Interface substitutions in an antibody Fv designed against a cupin domain protein

The site on this Pasteurellaceae cupin domain protein posed a mixed chemical problem: a binder had to accommodate acidic side chains, exposed backbone groups and a hydrophobic strand surface bordered by histidines. All structures and effects described here were derived by computation, and none was measured experimentally.

Target sequence: MKKVLLASLLSFGIASIAQADIGVVKDGFGKIMQTEQFTVVKKALKKGEQLKRHNHEGDSVIFTVLSGKMNVVLNDNEKHEINVGQVLNFDGKYFIQGEAAEDSVIMVTLVEVDNAPHEHHHDHKH

Starting Fv: VH: QVQLVQSGAEVKKPGASVKVSCKASGYTFTDYKIHWVRQAPGQGLEWMGYIRPATGRTKYHQNFKDRVTMTRDTSISTAYMELSRLRSDDTAVYYCARTQQYRGTLIGFAYWGQGTTVTVSS VL: DIVMSQSPSSLSASVGDRVTITCKSSQSDYGWVSIAEFLAWYQQKPGKSPKLLIYWVSKRASGVPDRFSGSGSGTDFTLTISSLQPEDFATYYCQQDAYGTTFGQGTKLEIK

Backbone model:
Amino acid sequence: MKKVLLASLLSFGIASIAQADIGVVKDGFGKIMQTEQFTVVKKALKKGEQLKRHNHEGDSVIFTVLSGKMNVVLNDNEKHEINVGQVLNFDGKYFIQGEAAEDSVIMVTLVEVDNAPHEHHHDHKH
Amino acid sequence: QVQLVQSGAEVKKPGASVKVSCKASGYTFTDYKIHWVRQAPGQGLEWMGYIRPATGRTKYHQNFKDRVTMTRDTSISTAYMELSRLRSDDTAVYYCARTQQYRGTLIGFAYWGQGTTVTVSS
Amino acid sequence: DIVMSQSPSSLSASVGDRVTITCKSSQSDYGWVSIAEFLAWYQQKPGKSPKLLIYWVSKRASGVPDRFSGSGSGTDFTLTISSLQPEDFATYYCQQDAYGTTFGQGTKLEIK
């Protein structure tokens, strides 16, 4: 029940006021979430449907298959078969293209990667 | 209430540099990028880049990346944009701008500075 | 860059008119990201900063009158003012933020 009131609301003295949820639940397809730091996209593909060649410079790409199977090619030569439960991560400066090997649902998270100030992050580790 | 207040107008000669400031108030400065957008007289809006105040991370549009430097001072909640090797076609109003975010939705540039006129003339 | 092309470059209309301004993107998608999901409209009056009107193609920003509406899909987007008011005299810009950030060149609306 959302009326767990007594401890969390003492600062305002109002027993029955519920606070907004800390978390946000999104569903559906397309751009399902975007913040200052990341974007989440969910896309359905029919067997044989192509992912056109493109890149996302400045992002780390987290590519997940929720159902089905995806064949992808990174930078025109590095081939991967991505199955349900597997995760592909790559630097978004590189190009990706691909094809659904069967009816598939993918979830892609694009995370903005910090480029360190020259002085502060020159020696950042792997 | 969110405010972005910019430094005053500048007159510069070709070849010089200009540094425009943008002081933020009414929110936690490190929570949002500061974007820079310019507008030449009688022309449209041109995005220059952004800085993340929390980390100092920048992203510059290709047209400016070899001449622009964006910095910030978190102790005074201020972002800076410096443009070097000025040309007469850099004459413009320079704006800082911030997006709004609410519950996983990024709402466009909801907040703008008042603009800083930079005139580059010989 | 994704190019945003507006039309017309300028128009004149009377108070009470229905006004439609269009914006066309050079592509409908970038990879798995749709331009429509990152499309915004701004109003700018002379000597003033831009003001956000519409985001995500069709959602009105806070405080924007309901005579302003946005629509579109694919590469074609519109801003509609259903009954033009004297204070709507301004320049209007579309903007995409799906891949990089680019603005249309603007549409100047003059009231007859």
């Amino acid at each position: 029940m959302k009326k767990v009131l007594l401890a969390s609301l003492l600062s305002f003295g109002i027993a029955s006021i519920a606070q907004a949820d800390i978390g946000v639940v999104k569903d559906g397809f397309g751009k399902i979430m975007q913040t200052e730091q990341f974007t989440v996209v969910k896309k359905a593909l029919k067997k044989g449907e192509q992912l056109k060649r493109h890149n996302h410079e400045g992002d780390s790409v987290i590519f997940t298959v929720l159902s089905g199977k995806m064949n992808v090619v990174l930078n025109d030569n590095e081939k991967h078969e991505i199955n349900v439960g597997q995760v592909l991560n790559f630097d978004g400066k590189y190009f990706i293209q691909g094809e659904a090997a069967e009816d598939s649902v993918i979830m892609v998270t694009l995370v903005e990667v910090d480029n360190a100030p020259h002085e502060h992050h020159h020696d950042h580790k792997h | 209430q969110v405010q972005l207040v910019q430094s005053g107008a500048e007159v510069k000669k070709p070849g010089a540099s200009v540094k425009v400031s943008c002081k933020a108030s009414g929110y936690t400065f490190t929570d949002y990028k500061i974007h820079w957008v310019r507008q030449a007289p009688g022309q449209g809006l041109e995005w220059m880049g952004y800085i993340r105040p929390a980390t100092g991370r920048t992203k510059y549009h290709q047209n400016f990346k070899d001449r622009v430097t964006m910095t910030r001072d978190t102790s005074i909640s201020t972002a800076y944009m410096e443009l070097s090797r000025l040309r007469s076609d850099d004459t413009a109003v320079y704006y800082c701008a911030r997006t709004q975010q609410y519950r996983g939705t990024l709402i466009g540039f909801a907040y703008w500075g008042q603009g800083t006129t930079v005139t580059v003339s010989s | 860059d994704i190019v945003m092309s507006q039309s017309p470059s300028s128009l004149s209309a009377s108070v009470g008119d229905r006004v439609t301004i269009t914006c066309k993107s050079s592509q409908s998608d970038y990879g798995w990201v749709s331009i429509a999901e990152f499309l915004a409209w701004y109003q700018q009056k002379p000597g003033k900063s831009p003001k956000l009107l519409i985001y995500w193609v069709s959602k009105r920003a806070s405080g924007v009158p309901d005579r302003f509406s946005g629509s579109g899909s694919g590469t074609d987007f519109t801003l509609t003012i259903s009954s033009l008011q004297p204070e709507d005299f301004a320049t209007y810009y579309c903007q995409q933020d799906a891949y990089g950030t680019t603005f249309g060149q603007g549409t100047k609306l003059e009231i007859k």

The prefixes H: and L: mark the binder's heavy and light chains, and unprefixed residues belong to the target. Numbering is sequential along each chain and follows no antibody scheme. Each step was compared with the working design, the best obtained up to that point.

1. L:Y30R, L:G31E and L:Y99G were applied to the starting Fv. L:Tyr30 had rested against His54 and His56, both tyrosines had hydrogen-bonded to Asn55, and L:Gly31 had grazed His54. Predicted affinity fell. In a shifted pose, L:Glu31 met His54 but neither tyrosine replacement held a contact, which probably accounted for the decline.

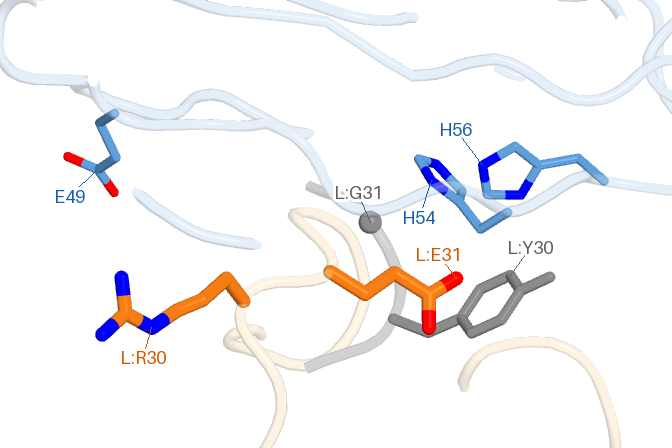
L:Y30R and L:G31E near Glu49, His54 and His56, with the old binder overlaid on the new pose, old side chains gray, new ones orange and target residues blue. Each close-up shows one of several predicted models, with close polar atoms joined by dashes; some don't hold up in repeat predictions, and the text doesn't count them.

2. H:R103F, H:L106Y and L:G31Y were tried together. H:Arg103 had bonded to the Asp21, Gly23 and Lys26 region, H:Leu106 had lain along Gln34, Thr35 and Glu36, and L:Gly31 had been near His54. The variant ranked far lower. No reliable complex emerged, so crowding by the added aromatic rings remained a conjecture.

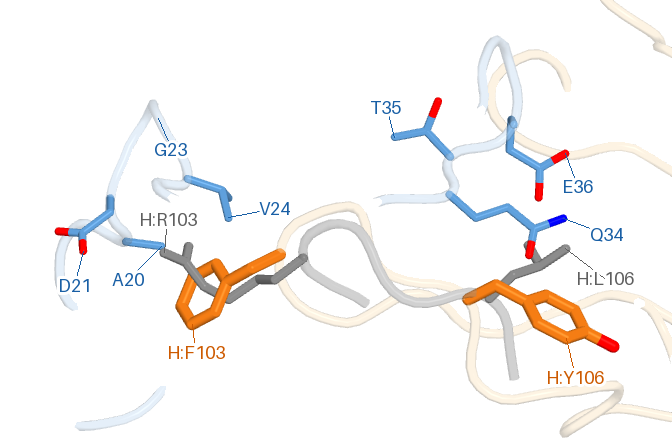
H:R103F and H:L106Y with Asp21, Gly23, Val24 and Gln34 to Glu36.

3. The step combined H:Q101P, H:T105S and L:F38Y. H:Gln101 had contacted Thr35 and the Glu36 backbone, H:Thr105 had paired its backbone with that of Gln34, and L:Phe38 had touched Lys31 and Gln34. Predicted affinity fell sharply. The binder could not be placed with confidence. Proline may have distorted CDR-H3, although its effect was not isolated.

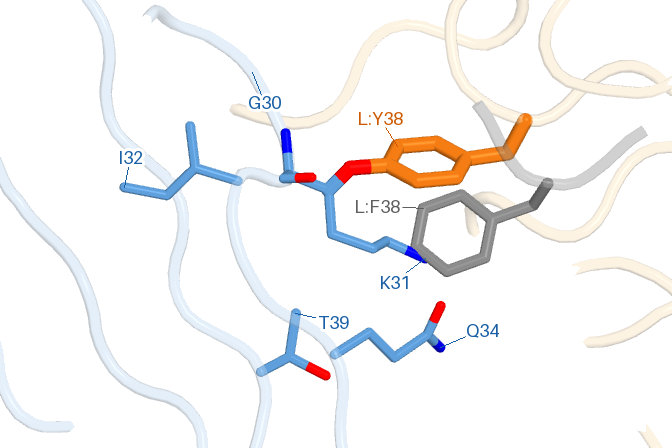
L:F38Y with Gly30, Lys31, Gln34 and Thr39.

4. H:K33E, H:R103I and L:F38D replaced, respectively, a salt-bridge partner of Glu112, a hydrogen-bond donor to the Asp21 and Gly23 backbone, and the ring beside Lys31 and Gln34. The variant underperformed severely in silico, leaving the starting Fv as the working design. It yielded no dependable structure, but a carboxylate introduced near Glu36 and Glu112 was a plausible source of repulsion.

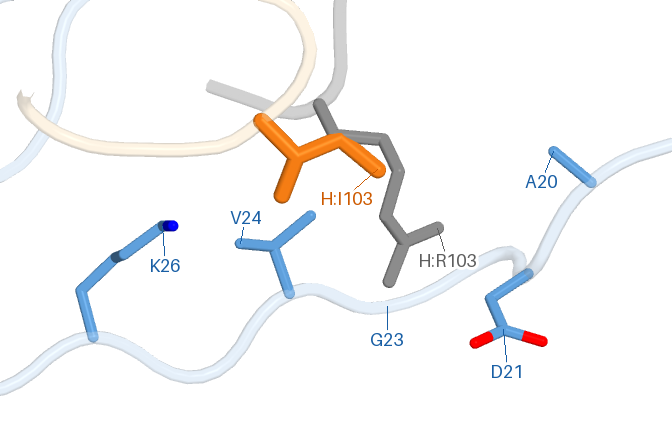
H:R103I with Asp21, Gly23, Val24 and Lys26.

5. Next came H:R57Y, H:T99L and L:Y99K. H:Arg57 had formed a salt bridge with Glu112 and bonded to the Gly58 and Val113 backbone, while H:Thr99 had bonded to Glu36 and L:Tyr99 to Asn55. Predicted affinity rose, and the variant became the working design. H:Tyr57 lay against Glu112 and Asp114, and the other new residues made no lasting contact. Elsewhere, H:Thr55 gained a hydrogen bond to Asp114 and H:Lys33 settled against Glu36. These adjustments may have outweighed the lost polar bonds, but no single substitution could be credited.

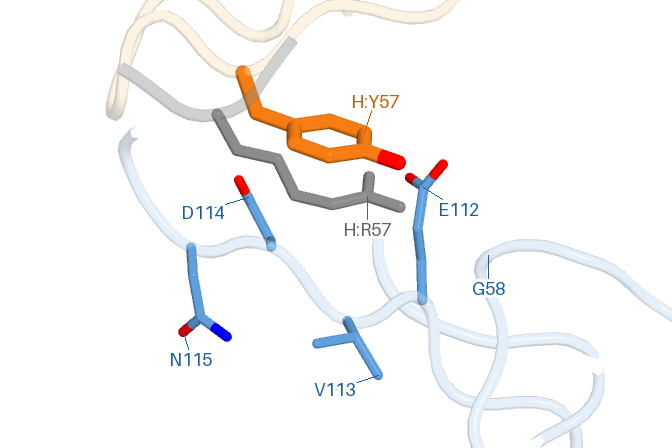
H:R57Y with Gly58 and Glu112 to Asn115.

6. H:T55S, L:W32F and L:F38Y followed. H:Thr55 had bonded to Asp114 and L:Phe38 had touched Lys31. L:Trp32 had bonded to His56 within a hydrophobic pocket that included Val41, Leu51, Phe63, Ile96 and Val108. The ranking was essentially unchanged, and the substitutions were not kept. H:Ser55 preserved the hydrogen bond, L:Phe32 occupied the pocket and L:Tyr38 met Lys31 and Gln34, suggesting that each could fill its predecessor's role. L:F38Y alone was thus unlikely to explain step 3.

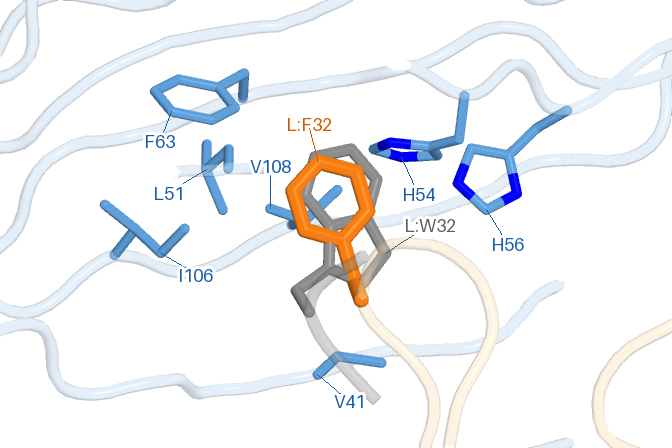
L:W32F among Val41, Leu51, His54, His56, Phe63 and Val108.

7. The substitutions were H:Y32R, H:K33E and H:G104R. H:Tyr32 and H:Lys33 had contacted Glu36, the lysine also pairing with Glu112, and H:Gly104 had skimmed Val24 and Met33 to Thr35. This design ranked lower. The pose moved, and although H:Arg32 still met Glu36 and H:Arg104 reached Val24, Met33 and Thr35, H:Glu33 sat close to both target glutamates. Charge repulsion was the likely cost, consistent with step 4.

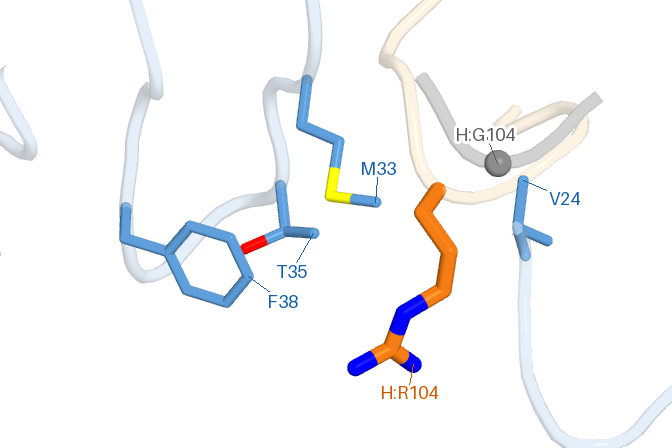
H:G104R with Val24, Met33 and Thr35.

8. H:T55H, L:Y30L and L:D97Q were introduced. H:Thr55 had bonded to Asp114, L:Tyr30 had engaged His54, Asn55 and His56, and L:Asp97 had formed a salt bridge with Lys31. A fall in predicted affinity followed. H:His55 scarcely reached Asp114, L:Leu30 offered only a backbone hydrogen bond to His54, and L:Gln97 disengaged. Any of these losses could have contributed.

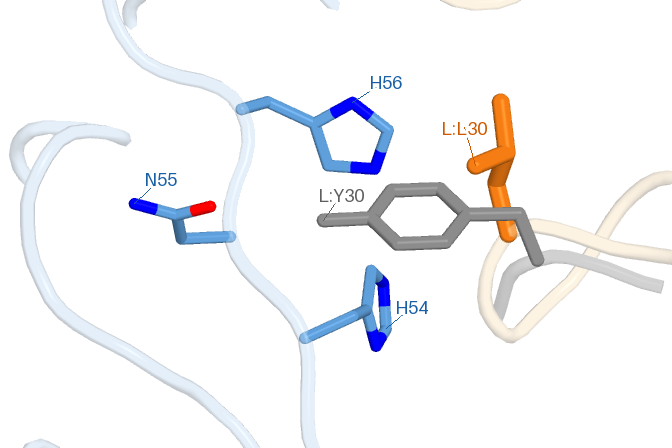
L:Y30L beside His54, Asn55 and His56.

9. H:Y57N, H:R103I and L:V33I altered the ring against Glu112 and Asp114, an arginine then bonded only through its backbone to Lys26, and a valine touching Val41. Predicted affinity held about level, so the working design stood. In a shifted pose, H:Asn57 bonded to Asp114 and H:Ile103 met Val24, while L:Ile33 made marginal contact and H:Thr55 lost Asp114. Gains and losses apparently cancelled, and H:Arg103 seemed replaceable in this setting.

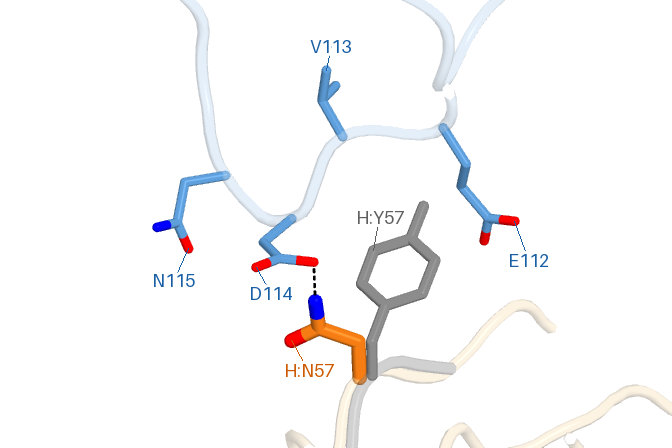
H:Y57N beside Glu112 to Asn115.

10. This step comprised H:R52Y, H:R103Q and H:T105D. H:Arg52 had formed salt bridges with Glu112 and Asp114 and bonded to the Glu36 backbone. H:Arg103 and H:Thr105 had contacted Lys26, the threonine also bonding to Gln34. The combination underperformed in silico. H:Tyr52 bonded only to Gln37, H:Gln103 hardly engaged, and H:Asp105 paired with Lys26. That new salt bridge presumably did not offset the changes at the arginine positions.

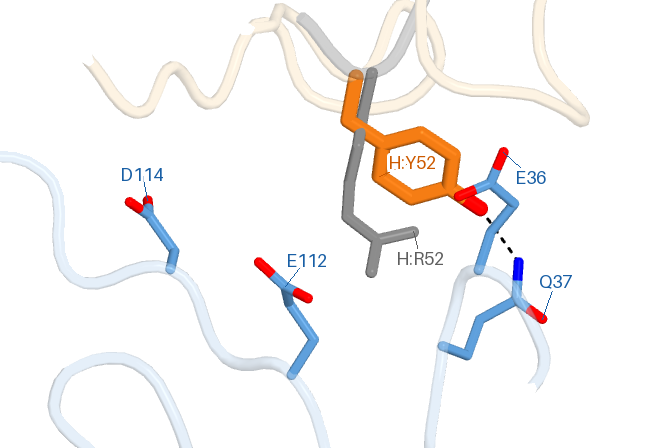
H:R52Y with Glu36, Gln37, Glu112 and Asp114.

11. H:Y32F, L:W32F and L:V33L changed the tyrosine against Glu36, the pocket tryptophan and the adjacent valine on Val41. The result ranked higher and became the working design. H:Phe32 stayed on Glu36, L:Phe32 sat in the pocket with its backbone bonded to His56, and L:Leu33 reached His56 and Leu110, although L:Tyr30 released His54 and Asn55. Because L:W32F had been part of a neutral set in step 6, the gain may have reflected its joint fit with leucine, though H:Y32F could also have contributed.

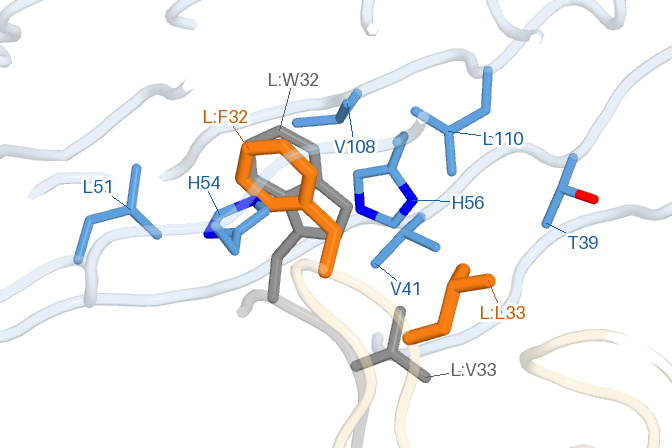
L:W32F and L:V33L among Val41, Leu51, His54, His56, Val108 and Leu110.

12. H:R52Q, H:L106V and L:D29E were made together. H:Arg52 had engaged Glu36, Glu112 and Asp114, H:Leu106 had lain along Gln34 to Glu36, and L:Asp29 had lacked a stable partner. The variant outperformed the working design in silico and replaced it. H:Gln52 made only glancing contact, L:Glu29 remained unengaged, and H:Val106 retained Gln34 and Thr35. H:Leu99 now touched Glu36, and H:Gln101 regained Thr35 and the Glu36 backbone. The smaller valine perhaps let CDR-H3 fit this strand better.

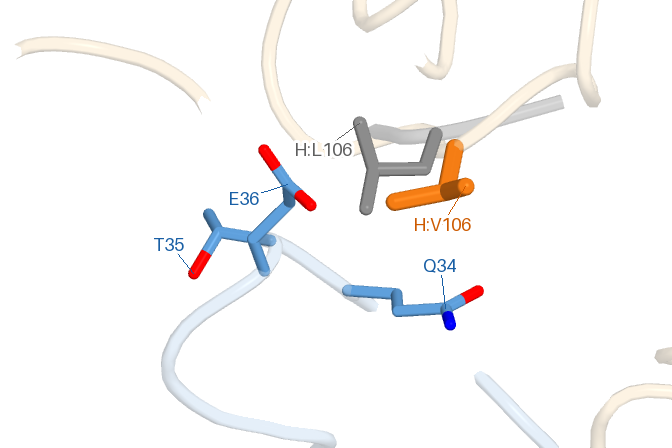
H:L106V beside Gln34, Thr35 and Glu36.

13. H:Y50R, H:Q101K and H:R103W replaced side chains that had hydrogen-bonded to Glu112, the Glu36 backbone, and the Asp21 and Gly23 backbone, respectively. Predicted affinity fell. H:Arg50 formed a salt bridge with Glu112 and H:Trp103 covered Val24 and Lys26, but H:Lys101 held no contact and H:Gly104 lost its backbone pairing with Gln34. Disrupted CDR-H3 hydrogen bonding was a plausible cause.

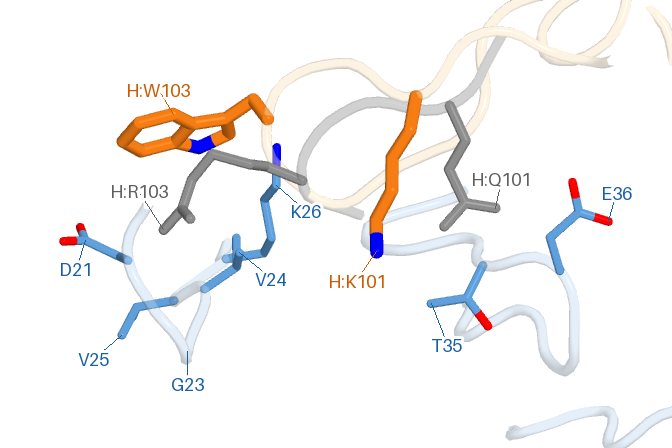
H:R103W and H:Q101K with Asp21, Gly23, Val24, Lys26, Thr35 and Glu36.

14. The reversion H:Q52R accompanied H:T55S and L:E37D. H:Gln52 and H:Thr55 had only brushed Asp114 and nearby residues, whereas L:Glu37 had touched Gly30 and bonded to Lys31. No appreciable change in rank resulted, and the working design was retained. H:Arg52 recovered Glu36 and Glu112, H:Ser55 bonded to Asp114, and L:Asp37 kept Lys31 but lost Gly30. The added polar bonds may have done little more than repay the cost of displacing water.

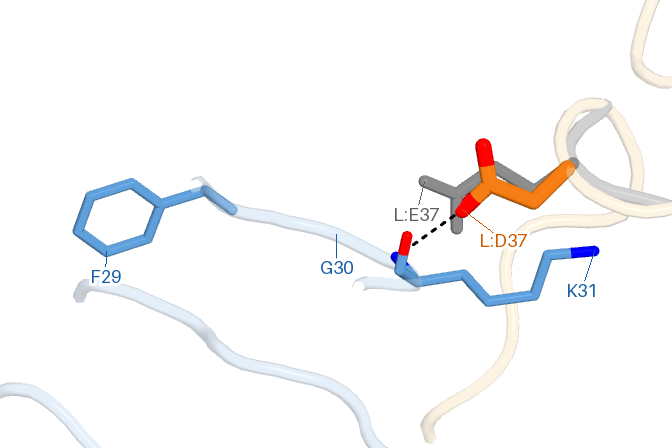
L:E37D beside Phe29, Gly30 and Lys31.

15. H:F32V, H:Y102F and L:Y30E were applied. H:Phe32 had grazed Glu36, H:Tyr102 had held no contact, and L:Tyr30 had rested on His56 while bonding to the Glu57 backbone. The variant ranked lower. The heavy-chain positions remained peripheral, L:Glu30 only skimmed Asn55 and His56, and H:Leu99 lost Glu36. Removal of the L:Tyr30 ring was the likeliest reason, in line with steps 1 and 8.

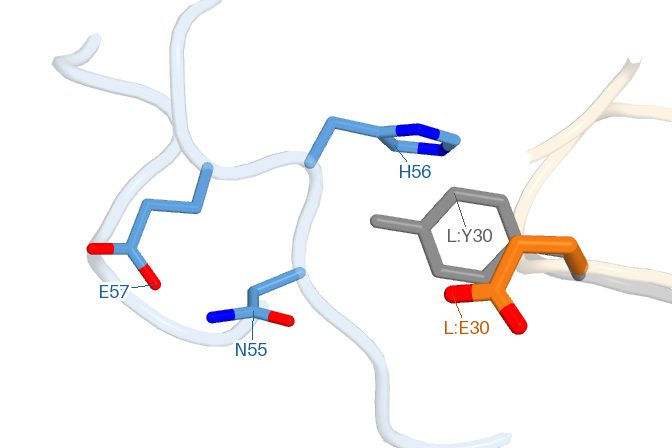
L:Y30E beside Asn55, His56 and Glu57.

The design from step 12 was the best overall, ranking far higher than the start with a confidently modelled interface. It carried H:Y32F, H:R52Q, H:R57Y, H:T99L, H:L106V, L:D29E, L:W32F, L:V33L and L:Y99K.

Final Fv: VH: QVQLVQSGAEVKKPGASVKVSCKASGYTFTDFKIHWVRQAPGQGLEWMGYIQPATGYTKYHQNFKDRVTMTRDTSISTAYMELSRLRSDDTAVYYCARLQQYRGTVIGFAYWGQGTTVTVSS VL: DIVMSQSPSSLSASVGDRVTITCKSSQSEYGFLSIAEFLAWYQQKPGKSPKLLIYWVSKRASGVPDRFSGSGSGTDFTLTISSLQPEDFATYYCQQDAKGTTFGQGTKLEIK

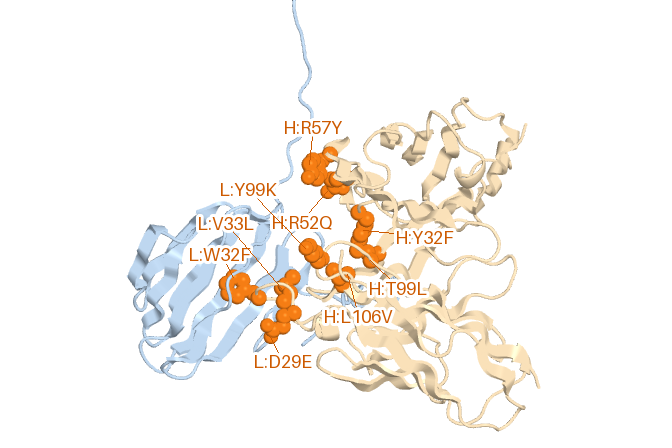
The final complex, with the target pale blue, the binder pale orange and side chains that differ from the start as orange spheres.

Because substitutions came in groups, preferences at single positions remained inferences. In the light chain, the predictions favored an aromatic residue at L:32 for the hydrophobic pocket, best as phenylalanine beside L:Leu33, and tyrosine at L:30 against His56. L:Glu37, L:Phe38 and L:Trp56 surrounded Lys31. In the heavy chain, they favored a CDR-H3 fitted along Gln34 to Glu36 through H:Gln101, the backbones of H:Gly104 and H:Thr105, and a compact aliphatic residue at H:106. The acidic patch of Glu36, Glu112 and Asp114 was best matched by H:Lys33 with the neutral H:Tyr50 and H:Tyr57, and extra salt bridges brought no consistent predicted benefit. The predictions argued against an acidic residue at H:33, against replacing L:Tyr30 or H:Gln101 and, more tentatively, against adding bulky aromatics to CDR-H3.